# Minibinder variants against an alphaproteobacterial thioredoxin

The target was a thiol-disulfide isomerase/thioredoxin from Alphaproteobacteria.

Target sequence: MDRRTLLLAAATAPWAGAASAFGRPAGPEAVAEALARGDTVLVDFWASWCSTCRSQSRTMEELTAANPAYEGAITFIQVDWDQHGDSDLARRLNVPRRSTLVALKGDQEIGRVIAGTGTSQIQGLLDAALAASAD

Starting binder sequence: SLEEEIQRLARYMTDWFINNGYKPLDDFTEHMAKLVRYLANNGVSVSELKRIFLDTVKNNPGYSQDDLMEIFRRASKERVKELRRAAQ

Predicted structure:
């Protein structure tokens, strides 16, 4: 067994950490930090007990697997609804419920999906965020 | 222990949904334990969370599992706020 194989495997698997962002909640501070860096951010207000939220996550996983440009251009952040549904972030964005996806850049909202699980609806949001990221 | 109480309530909630015709996800108990732990760490006793859950499901017949969980979450978070105000 070649020690170089270990190094190459480690170098080619860094995106496993990005995939973990879909399964691990982060706080509003992660959103603020990403926006401050100039990122285009998709915020997923998500609760683990929420079946609609899981359907949205599955659709986003499928879309991002089909088009790598999304993950290259968009910072995906899952905000835990149980902890942060009452946060200043959620209030400023006027987020009405879990299963809300919000795309942001700078101090501007690009768009949102509220409770929608349809592929074309979610793809439309990702496409808008991708377009905004090029500005 | 507190964690044992949390796990017991999470299982109770899961069993309640199953016994009442819902089909919770395979990992629902784990996720309920996460929510109950968060609320208990914010000062609402597990026994009071059980009361809030039972009030929620009793007072809202015919609601979806997701809507019942949102009602439970809101009532529990309101209780956190009440306890914080009383401690001032």
């Amino acid at each position: 067994m070649d020690r170089r194989t270990l190094l190459l495997a480690a170098a080619t698997a860094p995106w496993a950490g990005a995939a973990s962002a879909f399964g691990r909640p982060a706080g509003p501070e992660a959103v603020a930090e990403a926006l401050a860096r100039g990122d285009t951010v998709l915020v997923d207000f998500w609760a683990s007990w929420c079946s609609t939220c899981r359907s949205q996550s599955r659709t986003m996983e499928e879309l991002t697997a089909a088009n790598p440009a999304y993950e290259g251009a968009i910072t995906f952040i899952q905000v835990d609804w149980d902890q942060h549904g009452d946060s200043d972030l959620a209030r400023r964005l006027n987020v009405p419920r879990r299963s809300t996806l919000v795309a942001l850049k700078g101090d501007q909202e690009i768009g949102r999906v509220i409770a929608g699980t349809g592929t074309s609806q979610i793809q439309g949001l990702l496409d808008a965020a991708l377009a905004a990221s090029a500005d | 222990s507190l964690e044992e109480e949390i796990q017991r309530l999470a299982r109770y909630m899961t069993d309640w949904f199953i016994n009442n015709g819902y089909k919770p996800l395979d990992d629902f108990t784990e996720h309920m334990a996460k929510l109950v732990r968060y609320l208990a760490n914010n000062g609402v006793s597990v026994s009071e969370l059980k009361r809030i859950f039972l009030d929620t499901v009793k007072n809202n017949p015919g609601y979806s599992q997701d809507d019942l969980m949102e009602i439970f979450r809101r009532a529990s978070k309101e209780r956190v706020k009440e306890l914080r105000r009383a401690a001032q």

All structures, and all gains, losses and unchanged outcomes described here, were computed rather than measured.

## Binder helices 2 and 4

In trial 1, the binder mutation L35Y was predicted to weaken binding relative to the starting design. L35, in helix 2, had rested against target D82. The variant could not be placed reliably on the target, so poor accommodation of the larger ring is only a possible explanation.

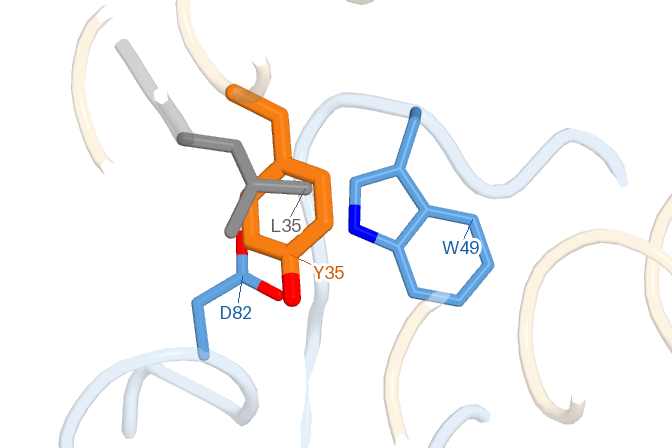
L35Y beside target W49 and D82, with the old side chain in gray, the new one in orange and target residues in blue. Only one of the repeated predictions is pictured each time, with dashes for its possible hydrogen bonds; some don't hold up in repeat predictions, and the text doesn't count them.

Trial 2 made L35I in the starting design and also gave a poorer predicted binder. Its position on the target was uncertain, leaving the fate of the contact with target D82 unknown. Isoleucine matches leucine in size but branches closer to the backbone, which suggests that shape or helix preference mattered here. L35 was retained.

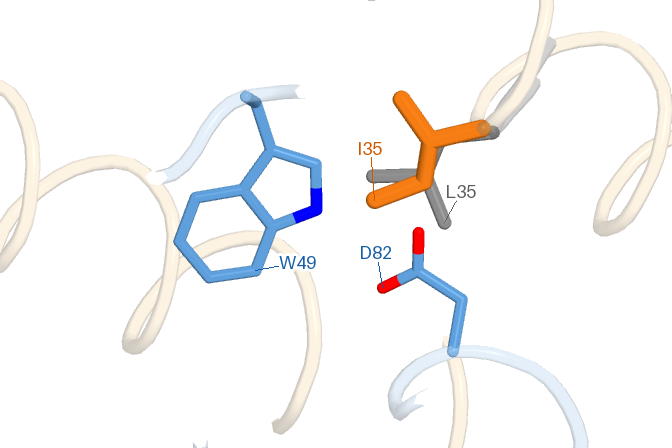
L35I, shown with target W49 and D82.

With R73K in trial 3, the modelled interaction became weaker. Binder R73, in helix 4, had lain against target W81 and D82, and no dependable arrangement emerged for the lysine variant. Since both side chains are positive, charge alone appeared insufficient at this position. The mutation was not kept.

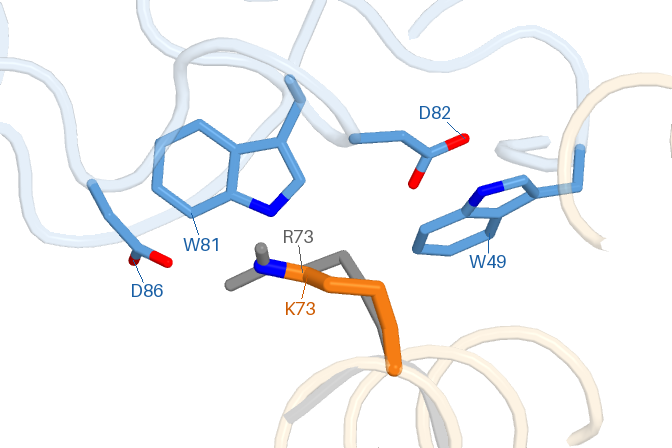
R73K, with the variant superimposed on the earlier design's pose, near target W49, W81, D82 and D86.

Y38V, in trial 4, was predicted to destabilize the complex and was set aside. The tyrosine in binder helix 2 had contacted target Q83. A short, branched valine might reach that residue less well or suit the helix poorly, but the variant's model was too uncertain to show its contacts.

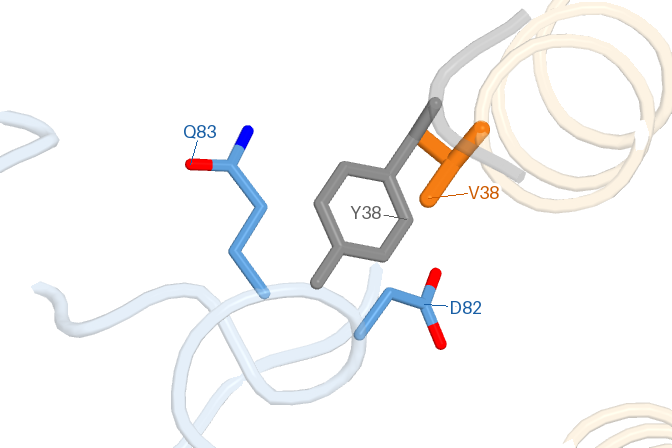
Y38V next to target D82 and Q83.

Trial 5 introduced D66I, which was predicted to diminish binding. Binder D66, in helix 4, had touched target C50 and formed hydrogen bonds with the backbone and side chain of target S51. An isoleucine side chain cannot make such bonds, a plausible cause of the loss, although the new complex was not reliably modelled. The starting design remained the best so far.

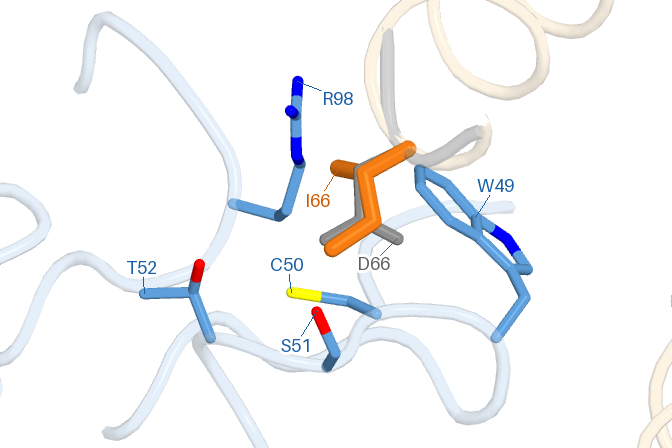
D66I, with the variant overlaid on the earlier design's pose, among target W49, C50, S51, T52 and R98.

In trial 6, H31K left predicted binding about the same. Binder H31, in helix 2, had sat against target S48 and hydrogen-bonded to target R54. The lysine variant had no well-defined placement, so contacts could not explain why the exchange was tolerated. It was not carried forward.

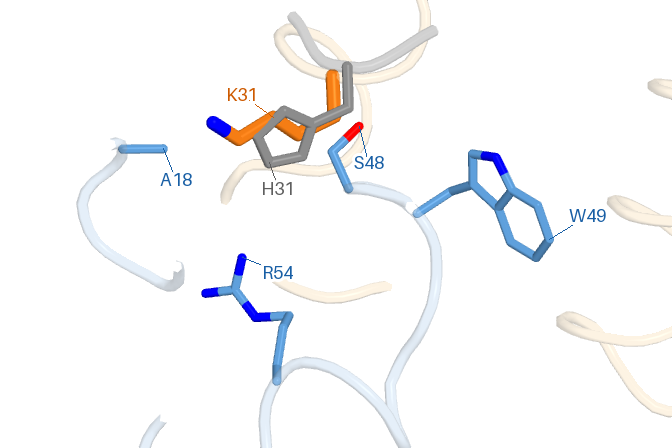
H31K with target A18, S48, W49 and R54.

## The target surface from W49 to R54

Trial 7 made L25F, and the modelled interaction became much stronger. In the binder loop before helix 2, leucine had contacted target R54, whereas phenylalanine lay against both R54 and W49. The broad aromatic ring probably offered a better packing surface to the tryptophan and arginine. Elsewhere, binder D66 gained close contact with target S51 and a hydrogen bond to the backbone of target T52, while binder H31 lost its hydrogen bond to target R54. This variant became the best design so far.

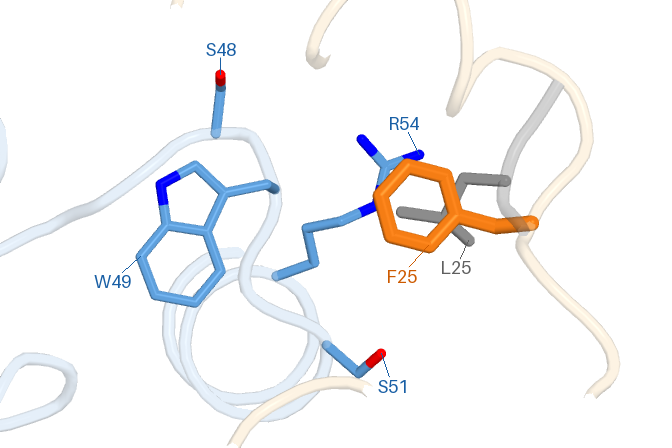
L25F beside target S48, W49, S51 and R54.

On that background, D66V in trial 8 was predicted to weaken binding greatly and was discarded. The binder aspartate had nestled against target C50 and S51, hydrogen-bonding to the S51 side chain and the backbone of S51 and T52. No trustworthy placement was obtained with valine. As with isoleucine, a nonpolar side chain presumably left these target groups without a partner.

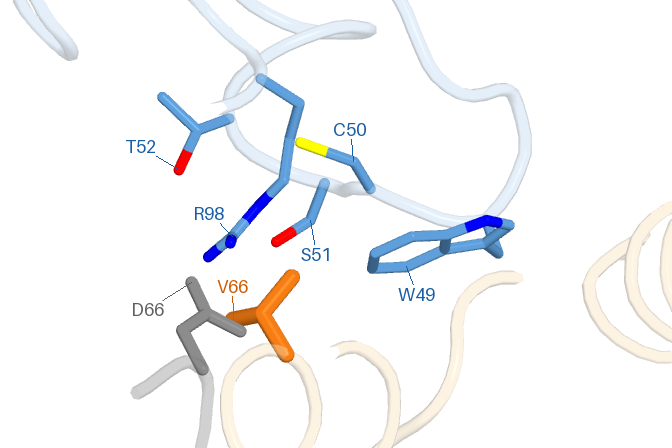
D66V among target W49, C50, S51, T52 and R98.

M32V, in trial 9, produced a better predicted binder. Methionine in binder helix 2 had touched target W49, but valine made no persistent contact with the target. Binder H31 now met W49, and binder E70 lost its salt bridge to target R98. The smaller residue may have let its neighbors settle around the tryptophan, though the contacts did not clearly account for the gain. M32V joined L25F in the best design so far.

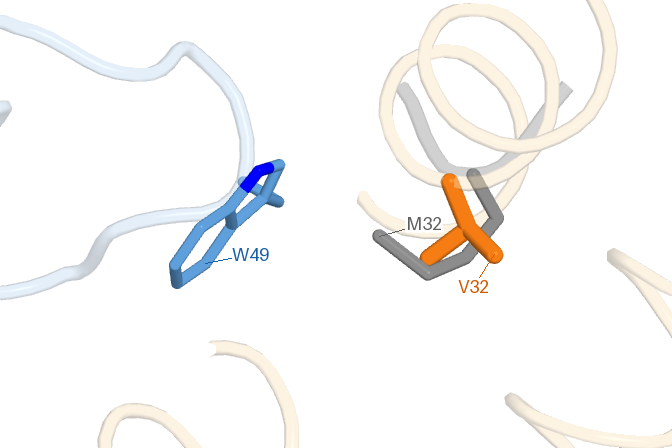
M32V next to target W49.

## The target helix from W81 to Q83

Trial 10 tested Y38L, with little effect on the modelled interaction. Binder Y38 had contacted target Q83; leucine reached both D82 and Q83, and the salt bridge between binder E70 and target R98 returned. An aromatic ring therefore seemed unnecessary at this position. The best design so far kept its tyrosine.

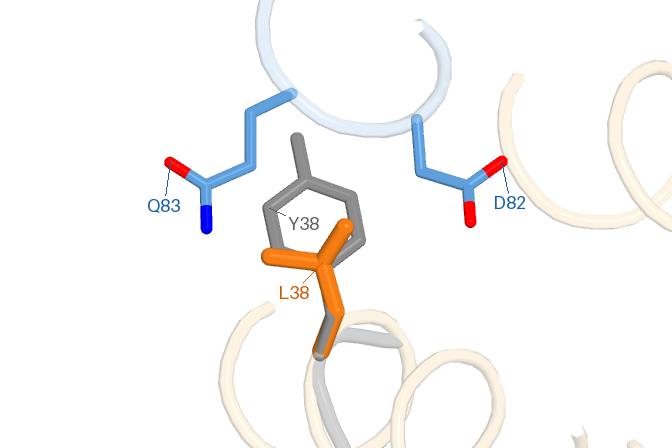
Y38L, with the old binder superimposed on the new pose, beside target D82 and Q83.

Trial 11 combined Y38T and R73L, and predicted binding was essentially unchanged. Threonine gave up the tyrosine's contact with target Q83, while leucine kept the arginine's contact with target D82 but not with W81. Binder E70 came to rest against target W81 and regained its salt bridge to target R98, although it no longer packed against that arginine. The mutations could each have been neutral or could have offset one another. The pair was not adopted.

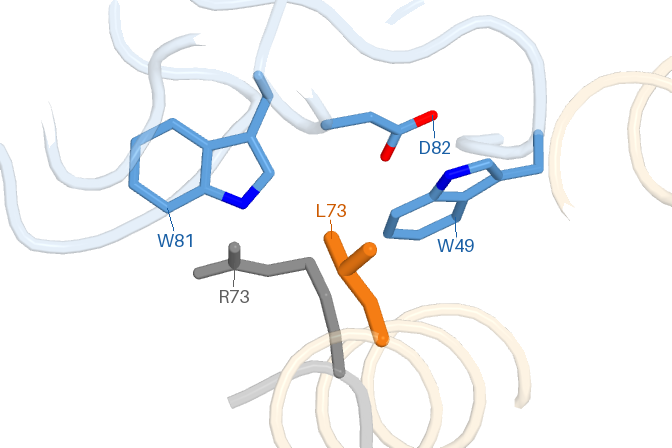
R73L with target W49, W81 and D82.

## Binder helix 2, the preceding loop and helix 4

In trial 12, F28H was predicted to destabilize the complex. F28, in binder helix 2, had leaned on target W49, which histidine only grazed. The smaller, more polar ring probably covered the tryptophan less effectively, and phenylalanine was retained.

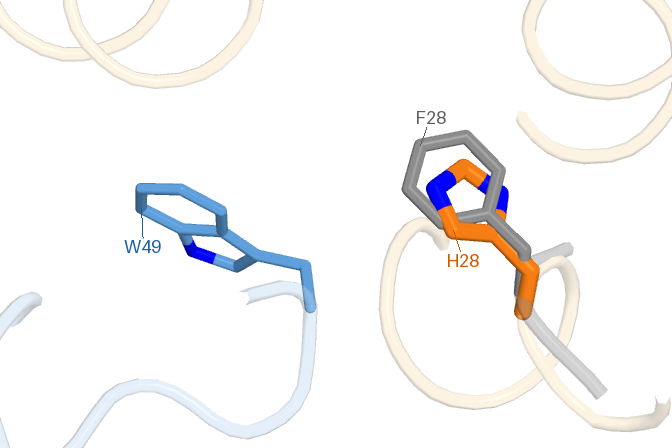
F28H beside target W49.

H31E and L35Y, made together in trial 13, gave a far poorer predicted binder. Glutamate preserved the histidine's packing and hydrogen bond with target S48 but lost its contact with target W49. Tyrosine, like the leucine in the best design so far, touched target W49 and D82. Added contacts, from binder F25 to target S51 and a salt bridge from binder E70 to target R98, left the size of the decline unexplained. L35Y had been unfavorable alone in the starting design and may have contributed, but its share could not be separated here. Neither mutation was kept.

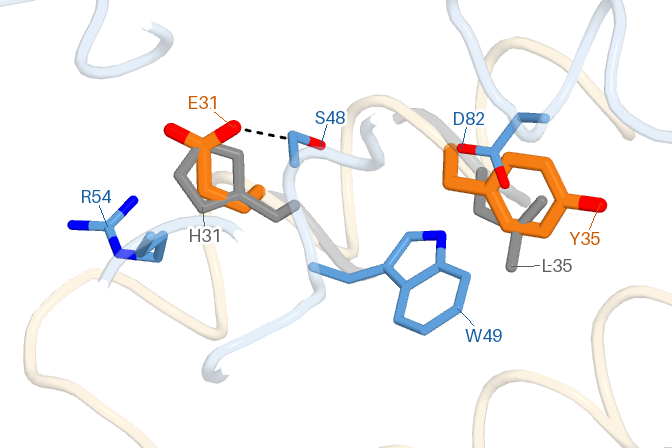
H31E and L35Y with target S48, W49, R54 and D82.

Trial 14 introduced D27G, which made no appreciable difference to predicted binding. The aspartate in the binder loop had formed a salt bridge with target R54, whereas glycine had no lasting target contact. That bridge may have contributed little overall, as is common for charge pairs that compete with water. D27 stayed in place.

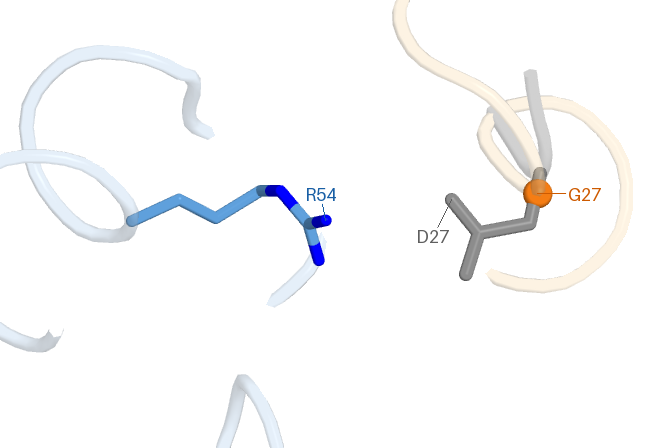
D27G near target R54.

Trial 15 paired H31N with R73L, and the combination was predicted to boost binding. Asparagine stayed against target S48 but lacked the histidine's hydrogen bond to it and its contact with target W49. Leucine again contacted target D82, without the arginine's reach to W81. Meanwhile, binder F25 gained contact with target S51, and binder E70 added packing against target W81 and a salt bridge to target R98.

Unlike in trial 11, E70 also kept its packing against that arginine. The benefit may thus have come from a better fit of neighboring residues, but neither mutation was tested alone and neither can be given the credit. Both entered the best design so far, alongside L25F and M32V.

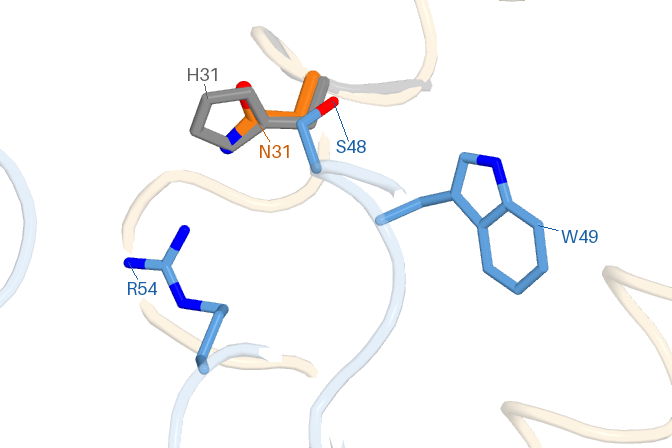
H31N, with the old binder overlaid on the new pose, near target S48, W49 and R54.

With Y38F in trial 16, the modelled interaction was about as strong as before. Both binder side chains lay against target D82 and Q83, suggesting that the tyrosine hydroxyl added little. This agreed with the earlier tolerance of leucine, and Y38 was retained.

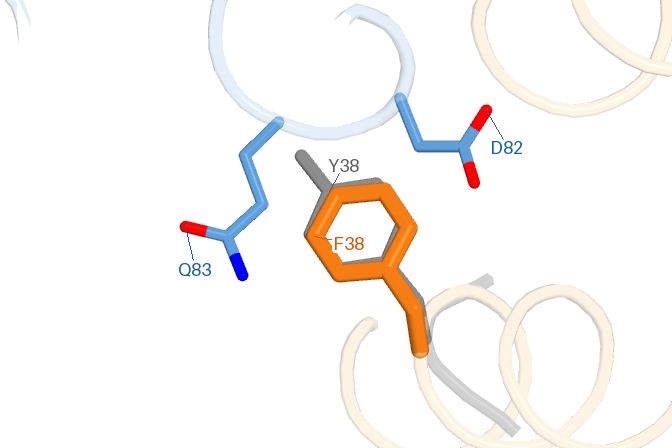
Y38F beside target D82 and Q83.

In trial 17, D66L was predicted to diminish binding and was not adopted. Binder D66 had contacted target C50 and S51 and hydrogen-bonded to the backbones and side chains of target S51 and T52. Leucine touched target W49 and C50 but made none of those bonds. Binder N31 gained a hydrogen bond from its backbone to target S48, and binder E70 lost packing against target R98. The new nonpolar contact apparently could not replace the aspartate's polar network.

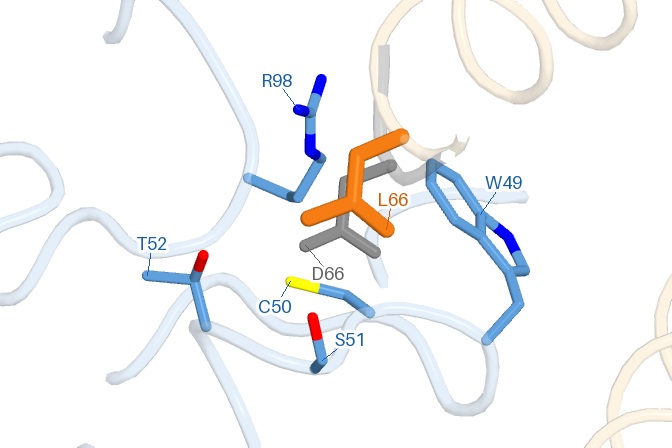
D66L among target W49, C50, S51, T52 and R98.

## The whole interface

The best design overall came from trial 15 and carried L25F, H31N, M32V and R73L. It was a far better predicted binder than the starting design, and its interface was modelled with confidence.

Final binder sequence: SLEEEIQRLARYMTDWFINNGYKPFDDFTENVAKLVRYLANNGVSVSELKRIFLDTVKNNPGYSQDDLMEIFLRASKERVKELRRAAQ

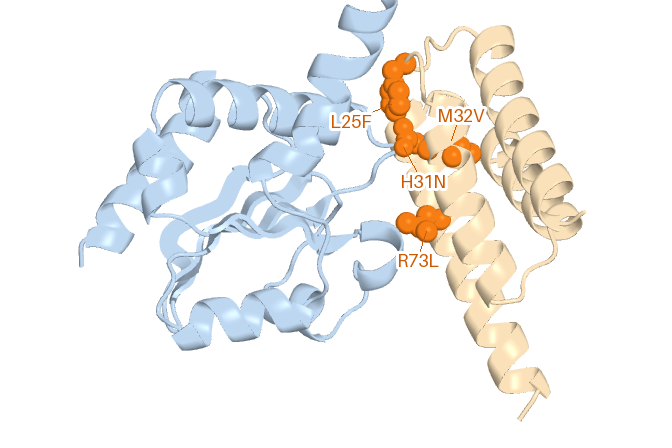
The whole final complex, with the target in pale blue, the binder in pale orange and side chains that differ from the start as orange spheres.

The predictions favored aromatic and other nonpolar side chains around target W49. Phenylalanine at binder position 25 gave the largest gain and, in the final design, spanned target W49, S51 and R54. Phenylalanine was preferred to histidine at binder position 28, and leucine to isoleucine or tyrosine at 35. Binder M69 also met the tryptophan but was never varied. Direct contact was not always an advantage, since valine outperformed methionine at binder position 32 without steadily touching the target.

Beside target S51 and T52, the predictions favored a hydrogen-bond acceptor, supplied by aspartate at binder position 66. Other polar contacts in the final model included salt bridges from binder D67 and E70 to target R98 and from binder K77 and K81 to target D86. Their importance was untested, and the neutral loss of binder D27 cautions against assuming that every salt bridge helps.

Binder N31 and L73 were favored as a pair. Position 38 accepted tyrosine, phenylalanine or leucine against target D82 and Q83, while threonine was tried, and tolerated, only alongside R73L. The predictions argued against valine at 38 and lysine at 73, at least in the starting binder, and against combining E31 with Y35. Most consistently, they argued against replacing binder D66 with a hydrophobic side chain.